Biochemist: Our nanobody covers a surface of strands and an adjoining helix on a bacterial HicA family addiction module toxin.

The target sequence is MKYGELTKKLRRLGIEFRRQARGSHEIWWDPKRKLYTVIPNHPGKEIKRKTLAGILRDFGLKEDDLGRL

The starting binder is EVQLVESGGGLVQPGGSLRLSCAASGFTVRYNAMAWFRQAPGKEREGVSGIRTTVPSTYYADSVKGRFTISSDNAKNTVYLQMNSLRPEDTAVYYCARNLSLQLEYYYDDYMEYWGKGTLVTVSS

Co-folded model of the target and the binder:
Amino acid sequence: MKYGELTKKLRRLGIEFRRQARGSHEIWWDPKRKLYTVIPNHPGKEIKRKTLAGILRDFGLKEDDLGRL
Amino acid sequence: EVQLVESGGGLVQPGGSLRLSCAASGFTVRYNAMAWFRQAPGKEREGVSGIRTTVPSTYYADSVKGRFTISSDNAKNTVYLQMNSLRPEDTAVYYCARNLSLQLEYYYDDYMEYWGKGTLVTVSS
């Protein structure tokens, strides 16, 4: 899954960009639950499976939850 | 509301010890990553130690390894920093912070949200 697809799906869940961090890393958050994650913005590249799993875990999501969006 | 309140700072002689406490409210320490930072006068804030309680894993800056120990008491929702063999160079305001993500390095302030007000540690003869 690439950055554009992931962030599009997360926005449908009410998860938003919050701020830029160092390098390509962006802070994204769910303002209702005050949960946060870090997403690397490398357009055109697949997000590493371990990184994607960490992003989903930070929000209490599973890959099946993204498949339905 | 998320709040972090540091305590346990004070004046201590070189070679002495202090234990800092960080009382958290508005979230549960057990399932989060927490860090201690410090800022000496005229210097940038630097990471000191971090803890991720569920794995558990800890991080220490090279300057404090072997002297400082981070721990948590999940029942009290509190993180501790035990500081031993204190040196004048350890003089700083010490801050507790919540790491934004479980996947982050503990020692970069870019990855922290919710900071305490700090507690002053002075190491002097």

Structural biologist: The binder's CDR3 loop makes the initial contacts, spanning target R19, R22, Y36 and V38 on the strands and D58 on the helix. Every structure, and every gain, loss or tie, is a computed estimate rather than a measurement.

Biochemist: What comes of S to D at position 101 with E to A at position 113?

Structural biologist: Predicted affinity is about the same, so the parent sequence, our best so far, stays. D101 gives up serine's hydrogen bond to target D58. A113 still touches target Y36 but loses the salt bridges to R18 and R19. The binder shifts, and its R98 pairs with target D58, perhaps compensating.

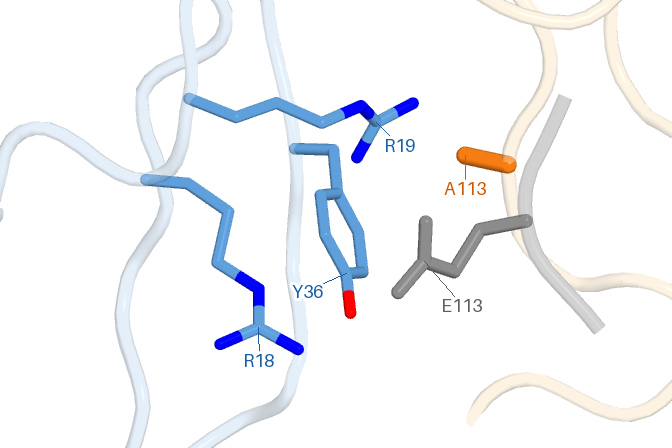
E to A at position 113 near target R18, R19 and Y36, with the old side chain gray, the new orange and target residues blue. Throughout, dashed lines are the polar contacts of just the one model drawn; the text counts only contacts that most of the models share.

Biochemist: And Q to P at position 103 with D to K at position 110?

Structural biologist: This candidate underperforms in silico and has no reliable pose. In the parent sequence, Q103 hydrogen-bonds to target T37 and the V38 backbone, while D110 pairs with target R22. Proline lacks that amide and lysine could repel arginine, so either may be responsible.

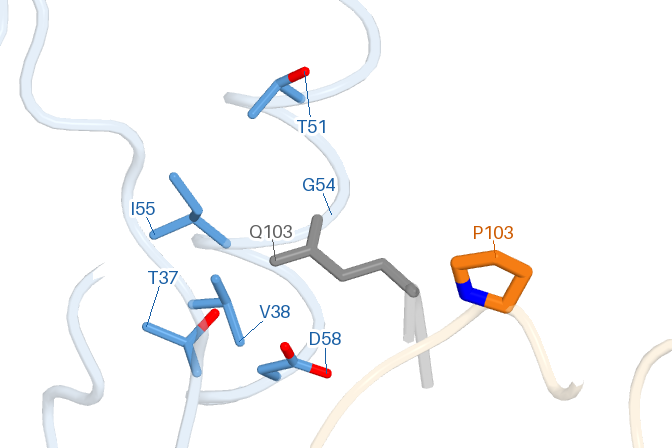
Q to P at position 103, overlaid on the parent pose near target T37 and V38.

Biochemist: How about L to Q at position 100 with Q to L at position 103?

Structural biologist: Predicted affinity is lower. The placement is uncertain, but the replacements remove the leucine lying against target I27 and Y36, along with the glutamine that bonds to target T37 and V38.

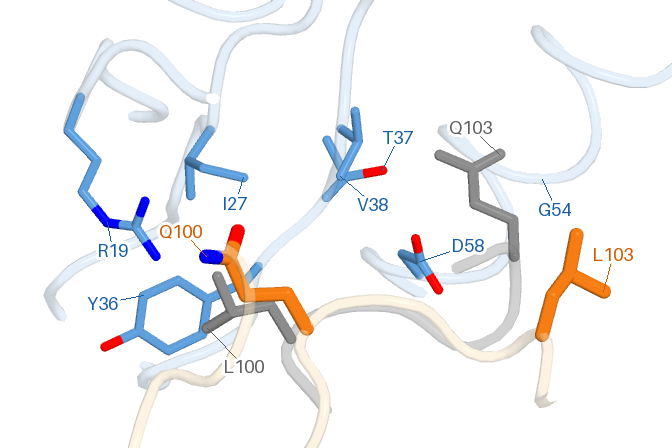
L to Q at position 100 and Q to L at position 103, overlaid on the parent pose near target Y36 and T37.

Biochemist: What does L to N at position 100 do alone?

Structural biologist: It roughly ties in silico and is not kept. Asparagine's contacts cannot be assigned confidently, though the tie suggests leucine's packing on target I27 and Y36 is dispensable.

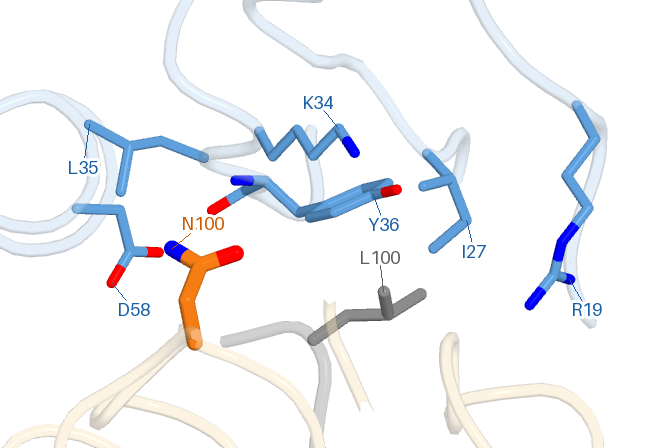
L to N at position 100, overlaid on the parent pose near target I27 and Y36.

Biochemist: What about S to A at position 57 with S to T at position 101?

Structural biologist: Predicted affinity is much higher, and this becomes the parent sequence. Binder position 57, in CDR2, has no steady contact before or after. T101 keeps the hydrogen bond to target D58 and adds a methyl group that may steady the loop. Binder Y106 gains packing on target V38, while binder E113 loses its salt bridges. Neither replacement can take sole credit.

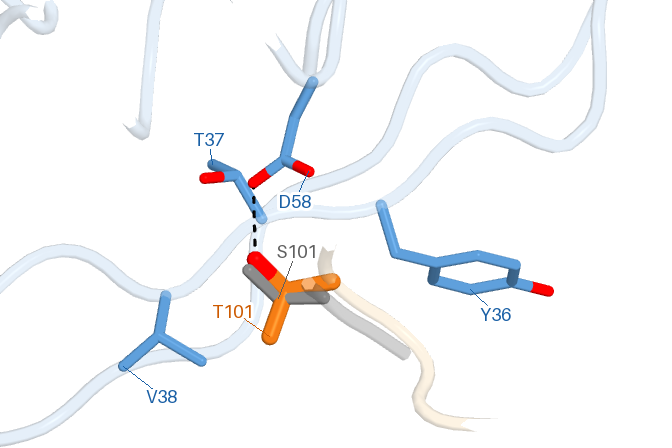
S to T at position 101, beside target V38 and D58.

Biochemist: And Y to H at position 108?

Structural biologist: Predicted affinity hardly moves, so tyrosine stays. Either ring rests against target R22, although the candidate loses a hydrogen bond between binder Q103 and target D58.

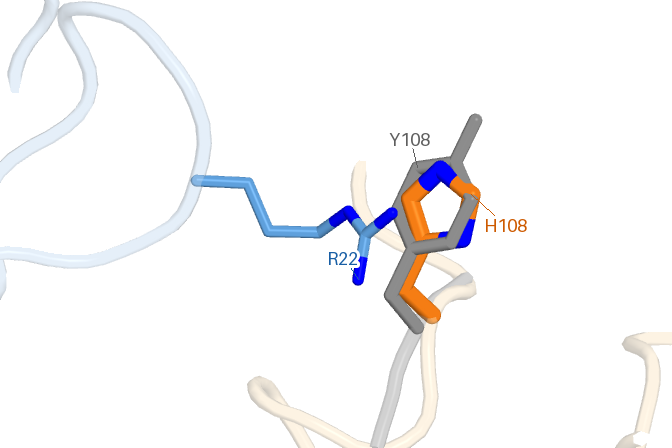
Y to H at position 108, beside target R22.

Biochemist: How does T to K at position 101 fare with E to I at position 113?

Structural biologist: It underperforms in silico. K101 trades the hydrogen bond to target D58 for a salt bridge and touches V38, while I113 maintains contact with target Y36. However, the pose shifts, and binder L102 and Q103 lose hydrogen bonds to target D58 and T37, respectively. The long lysine may displace its neighbours.

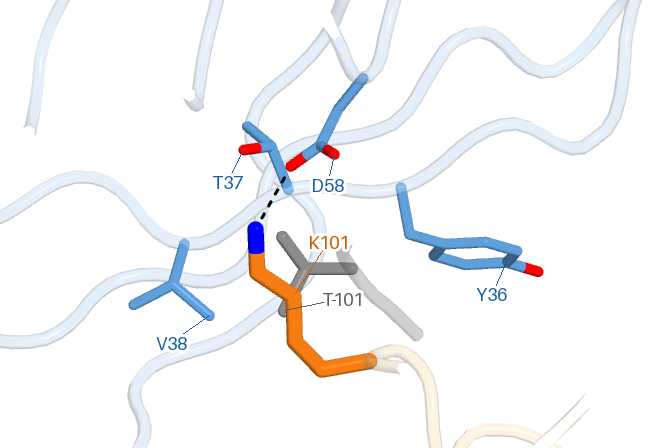
T to K at position 101, near target V38 and D58.

Biochemist: What about T to S at position 101 with Y to I at position 111?

Structural biologist: Predicted affinity is far lower, with no dependable pose. The parent's Y111 nestles against target A21, R22, H25, I27 and V38, a patch isoleucine probably cannot span. Restoring serine may also cost something.

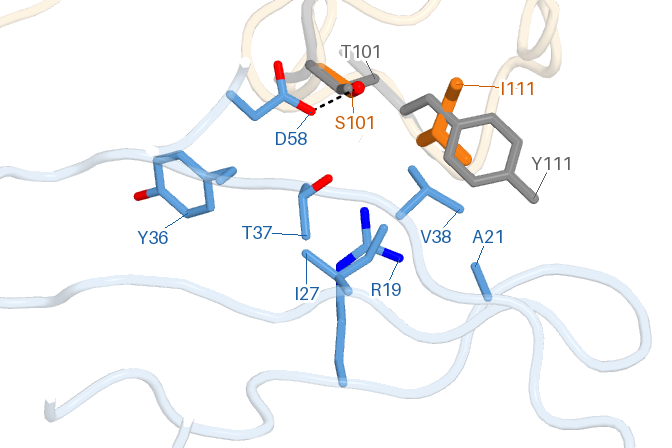
T to S at position 101 and Y to I at position 111, with target A21, I27, V38 and D58.

Biochemist: And V to I at position 55 with Y to V at position 111?

Structural biologist: The pair underperforms in silico. I55 packs against target R57, which valine only grazes, but V111 retains just target V38 from tyrosine's patch and loses the hydrogen bond to H25. New salt bridges to target R18 and R22 apparently cannot make up the difference.

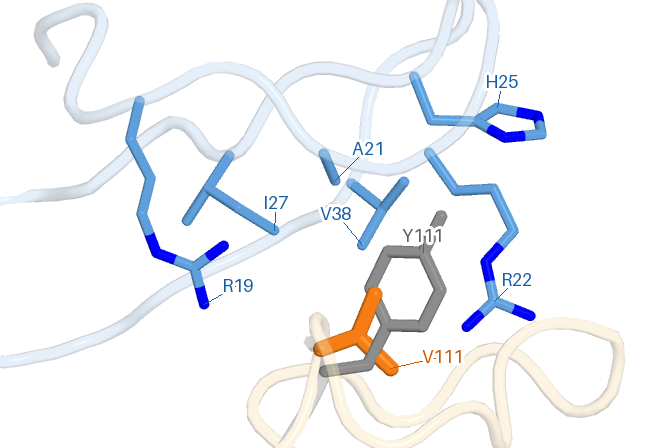
Y to V at position 111, among target A21, H25, I27 and V38.

Biochemist: What follows from V to P at position 55 with M to V at position 112?

Structural biologist: This candidate outperforms in silico, and both replacements carry forward. P55 turns a glancing contact with target R57 into packing and may stiffen CDR2. Position 112 has no steady contact either way, and binder Y111 loses its hydrogen bond to target H25. The two contributions cannot be separated.

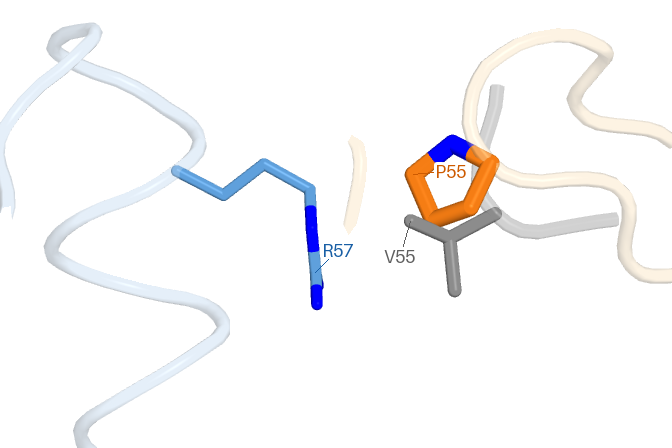
V to P at position 55, beside target R57.

Biochemist: And N to S at position 99?

Structural biologist: Predicted affinity is higher, giving a new parent sequence. Neither side chain contacts the target steadily, so the effect is probably indirect. The pose shifts: binder P55 leaves target R57, while binder R52 moves its charge away from that arginine's, touches target L35 and hydrogen-bonds to the target backbone at R57 and D58.

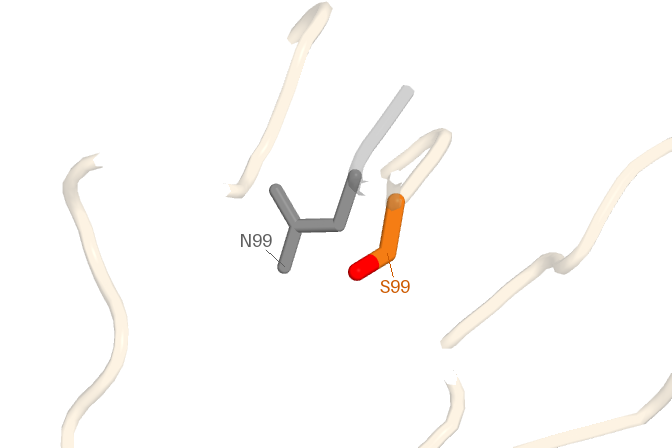
N to S at position 99, with no target residue close enough to draw.

Biochemist: How about L to Q at position 104 with Y to W at position 108?

Structural biologist: That combination underperforms in silico. Position 104 has no steady contact in either form. Y108 lies against target H25, whereas the bulkier tryptophan lies against R22. Binder E105 also loses its salt bridge to target R57, which may contribute.

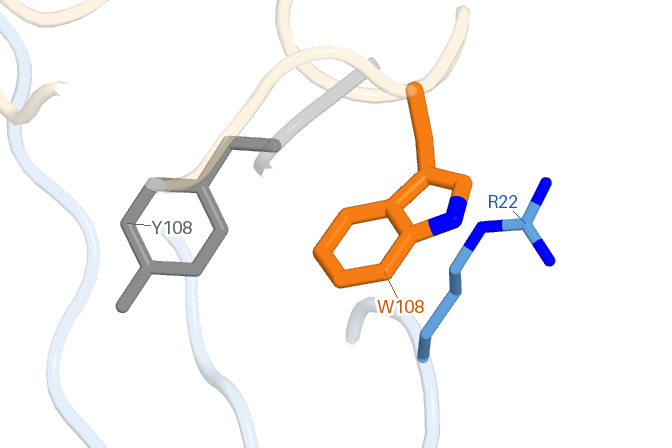
Y to W at position 108 near target R22, with the old binder overlaid on the new pose.

Biochemist: And T to D at position 101 with Y to F at position 111?

Structural biologist: Predicted affinity is much lower, and the binding geometry is unresolved. Both replacements remove hydroxyls, from residues that hydrogen-bond to target D58 and H25 in the current parent. Aspartate might repel D58, but it appears in an earlier neutral candidate, so charge alone is an incomplete explanation.

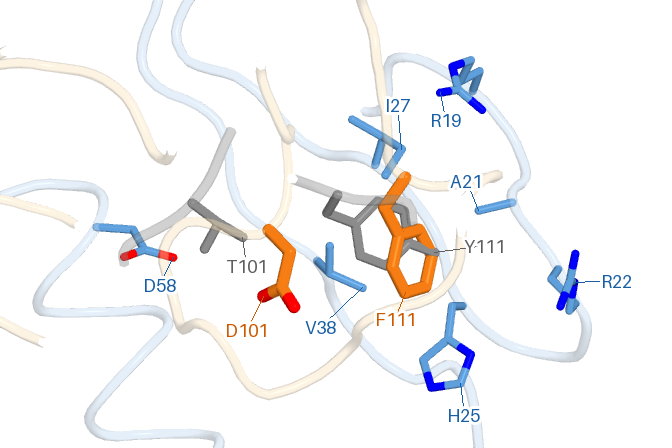
T to D at position 101 and Y to F at position 111, with target H25 and D58.

Biochemist: What does N to K at position 32 do?

Structural biologist: It performs comparably in silico and is not adopted. This CDR1 position goes from no steady contact to brushing target L35. The binder shifts, losing R52's bonds to the target backbone but gaining packing on target R57 and V38, perhaps an even trade.

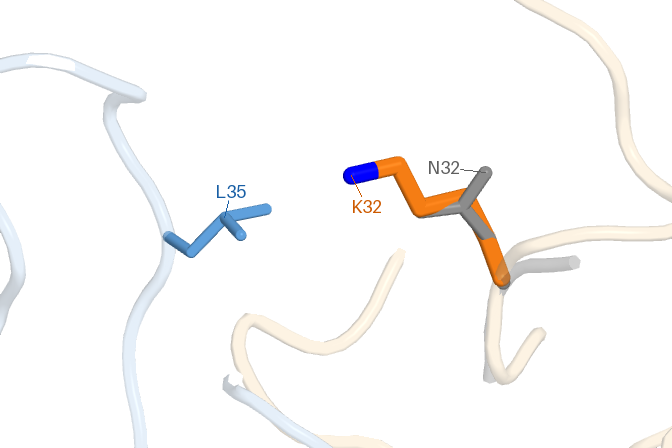
N to K at position 32 near target L35, with the old binder overlaid on the new pose.

Biochemist: And Y to V at position 59 with Y to R at position 106?

Structural biologist: Predicted affinity is essentially unchanged, and the parent sequence stands. V59 packs against target R57 as tyrosine does, and R106 gives up only faint contacts with target K48 and T51. Binder Y107 takes over from Y108 against target H25.

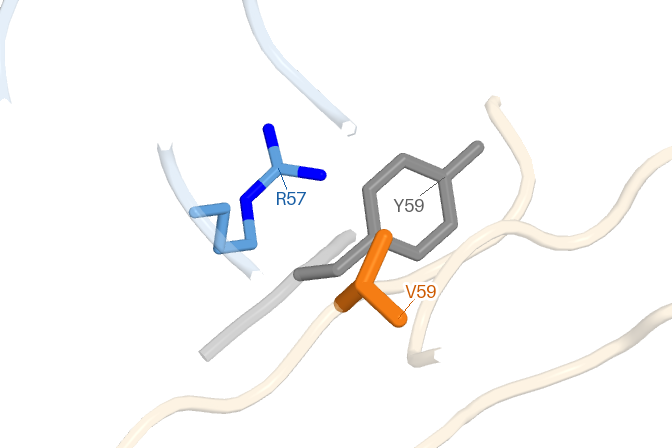
Y to V at position 59, beside target R57.

Biochemist: What about T to S at position 53 with Y to E at position 108?

Structural biologist: It outperforms in silico and becomes the parent sequence. Neither residue at 53 has a steady contact. E108 exchanges tyrosine's packing on target H25 for packing and a salt bridge with R22, while binder Y106 engages target H25. An acid plausibly suits this arginine-rich edge, though its effect is not isolated.

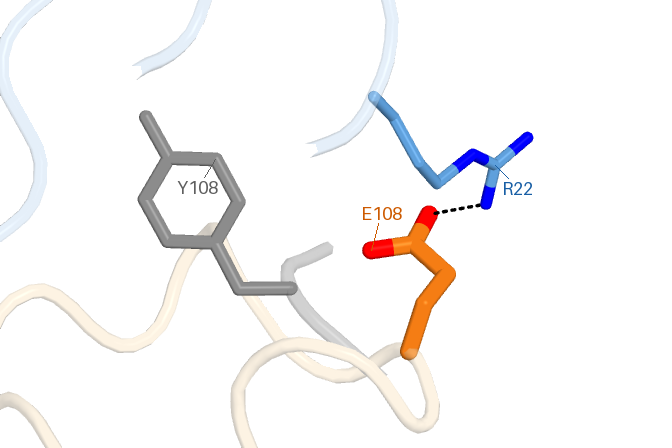
Y to E at position 108 near target R22, with the old binder overlaid on the new pose.

Biochemist: And R to Y at position 52?

Structural biologist: Predicted affinity is lower. Tyrosine rests against target L35 and D58 but loses arginine's hydrogen bonds to the target backbone at R57 and D58. Those bonds appear to matter more than added packing.

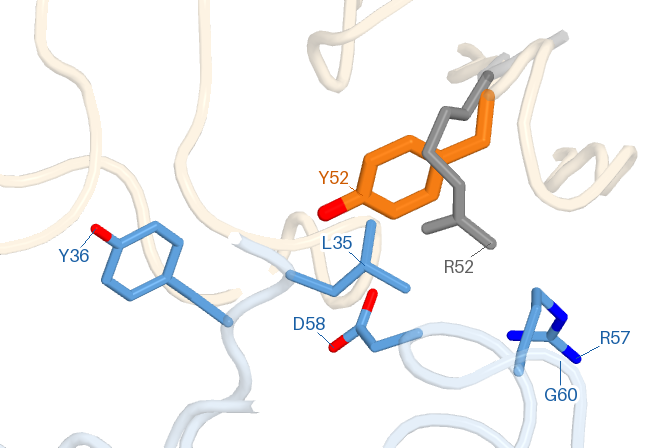
R to Y at position 52, near target L35, R57 and D58.

Biochemist: How does Y to R at position 111 fare?

Structural biologist: It underperforms severely in silico. Arginine touches target V38 and hydrogen-bonds to H25, but abandons A21 and I27. Binder Y106 also loses contacts. This single replacement suggests that the largely nonpolar patch prefers a broad ring to a flexible, charged chain.

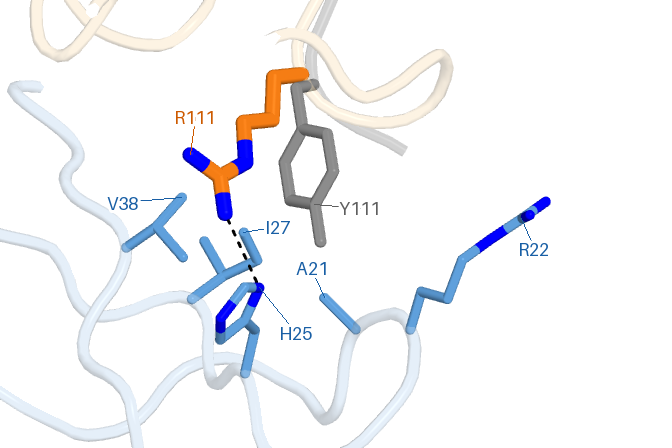
Y to R at position 111, among target A21, H25, I27 and V38.

Biochemist: And Y to F at position 59 with L to A at position 102?

Structural biologist: Predicted affinity is far lower, with no trustworthy pose. Both original side chains lean on target R57, and L102's backbone bonds to target D58. Since valine at 59 is tolerated in another pairing, shortening the leucine is the likelier cause.

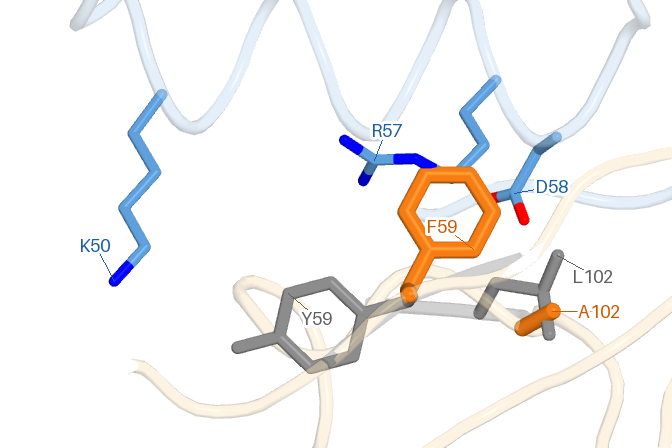
Y to F at position 59 and L to A at position 102, overlaid on the parent pose near target R57 and D58.

Biochemist: Which candidate is best overall?

Structural biologist: The one combining S53, P55, A57, S99, T101, E108 and V112. Its predicted affinity is far higher than the starting binder's, and its interface is modelled confidently.

Its sequence is EVQLVESGGGLVQPGGSLRLSCAASGFTVRYNAMAWFRQAPGKEREGVSGIRSTPPATYYADSVKGRFTISSDNAKNTVYLQMNSLRPEDTAVYYCARSLTLQLEYYEDDYVEYWGKGTLVTVSS

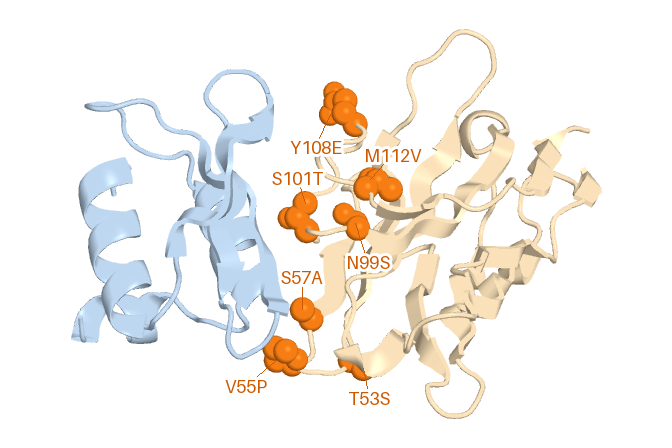
The whole final complex, with the target pale blue, the binder pale orange and side chains that differ from the start as orange spheres.

Biochemist: So what does this target want from a binder?

Structural biologist: The predictions favor tyrosine at 111 over target A21, I27 and V38, threonine at 101 bonding to target D58, leucine at 102 against target R57, and glutamine at 103 bonding to target T37 and V38. Around these, they favor arginine at 52 for the target backbone, a small serine at 99, and acids at 108 and 110 facing target R22 and R19. The evidence is cleanest at 52, 99 and 111, where single replacements isolate the effect. The predictions argue against shrinking or charging residue 111, trimming 102, or exchanging the hydrogen-bonding groups at 52 and 103 for packing alone.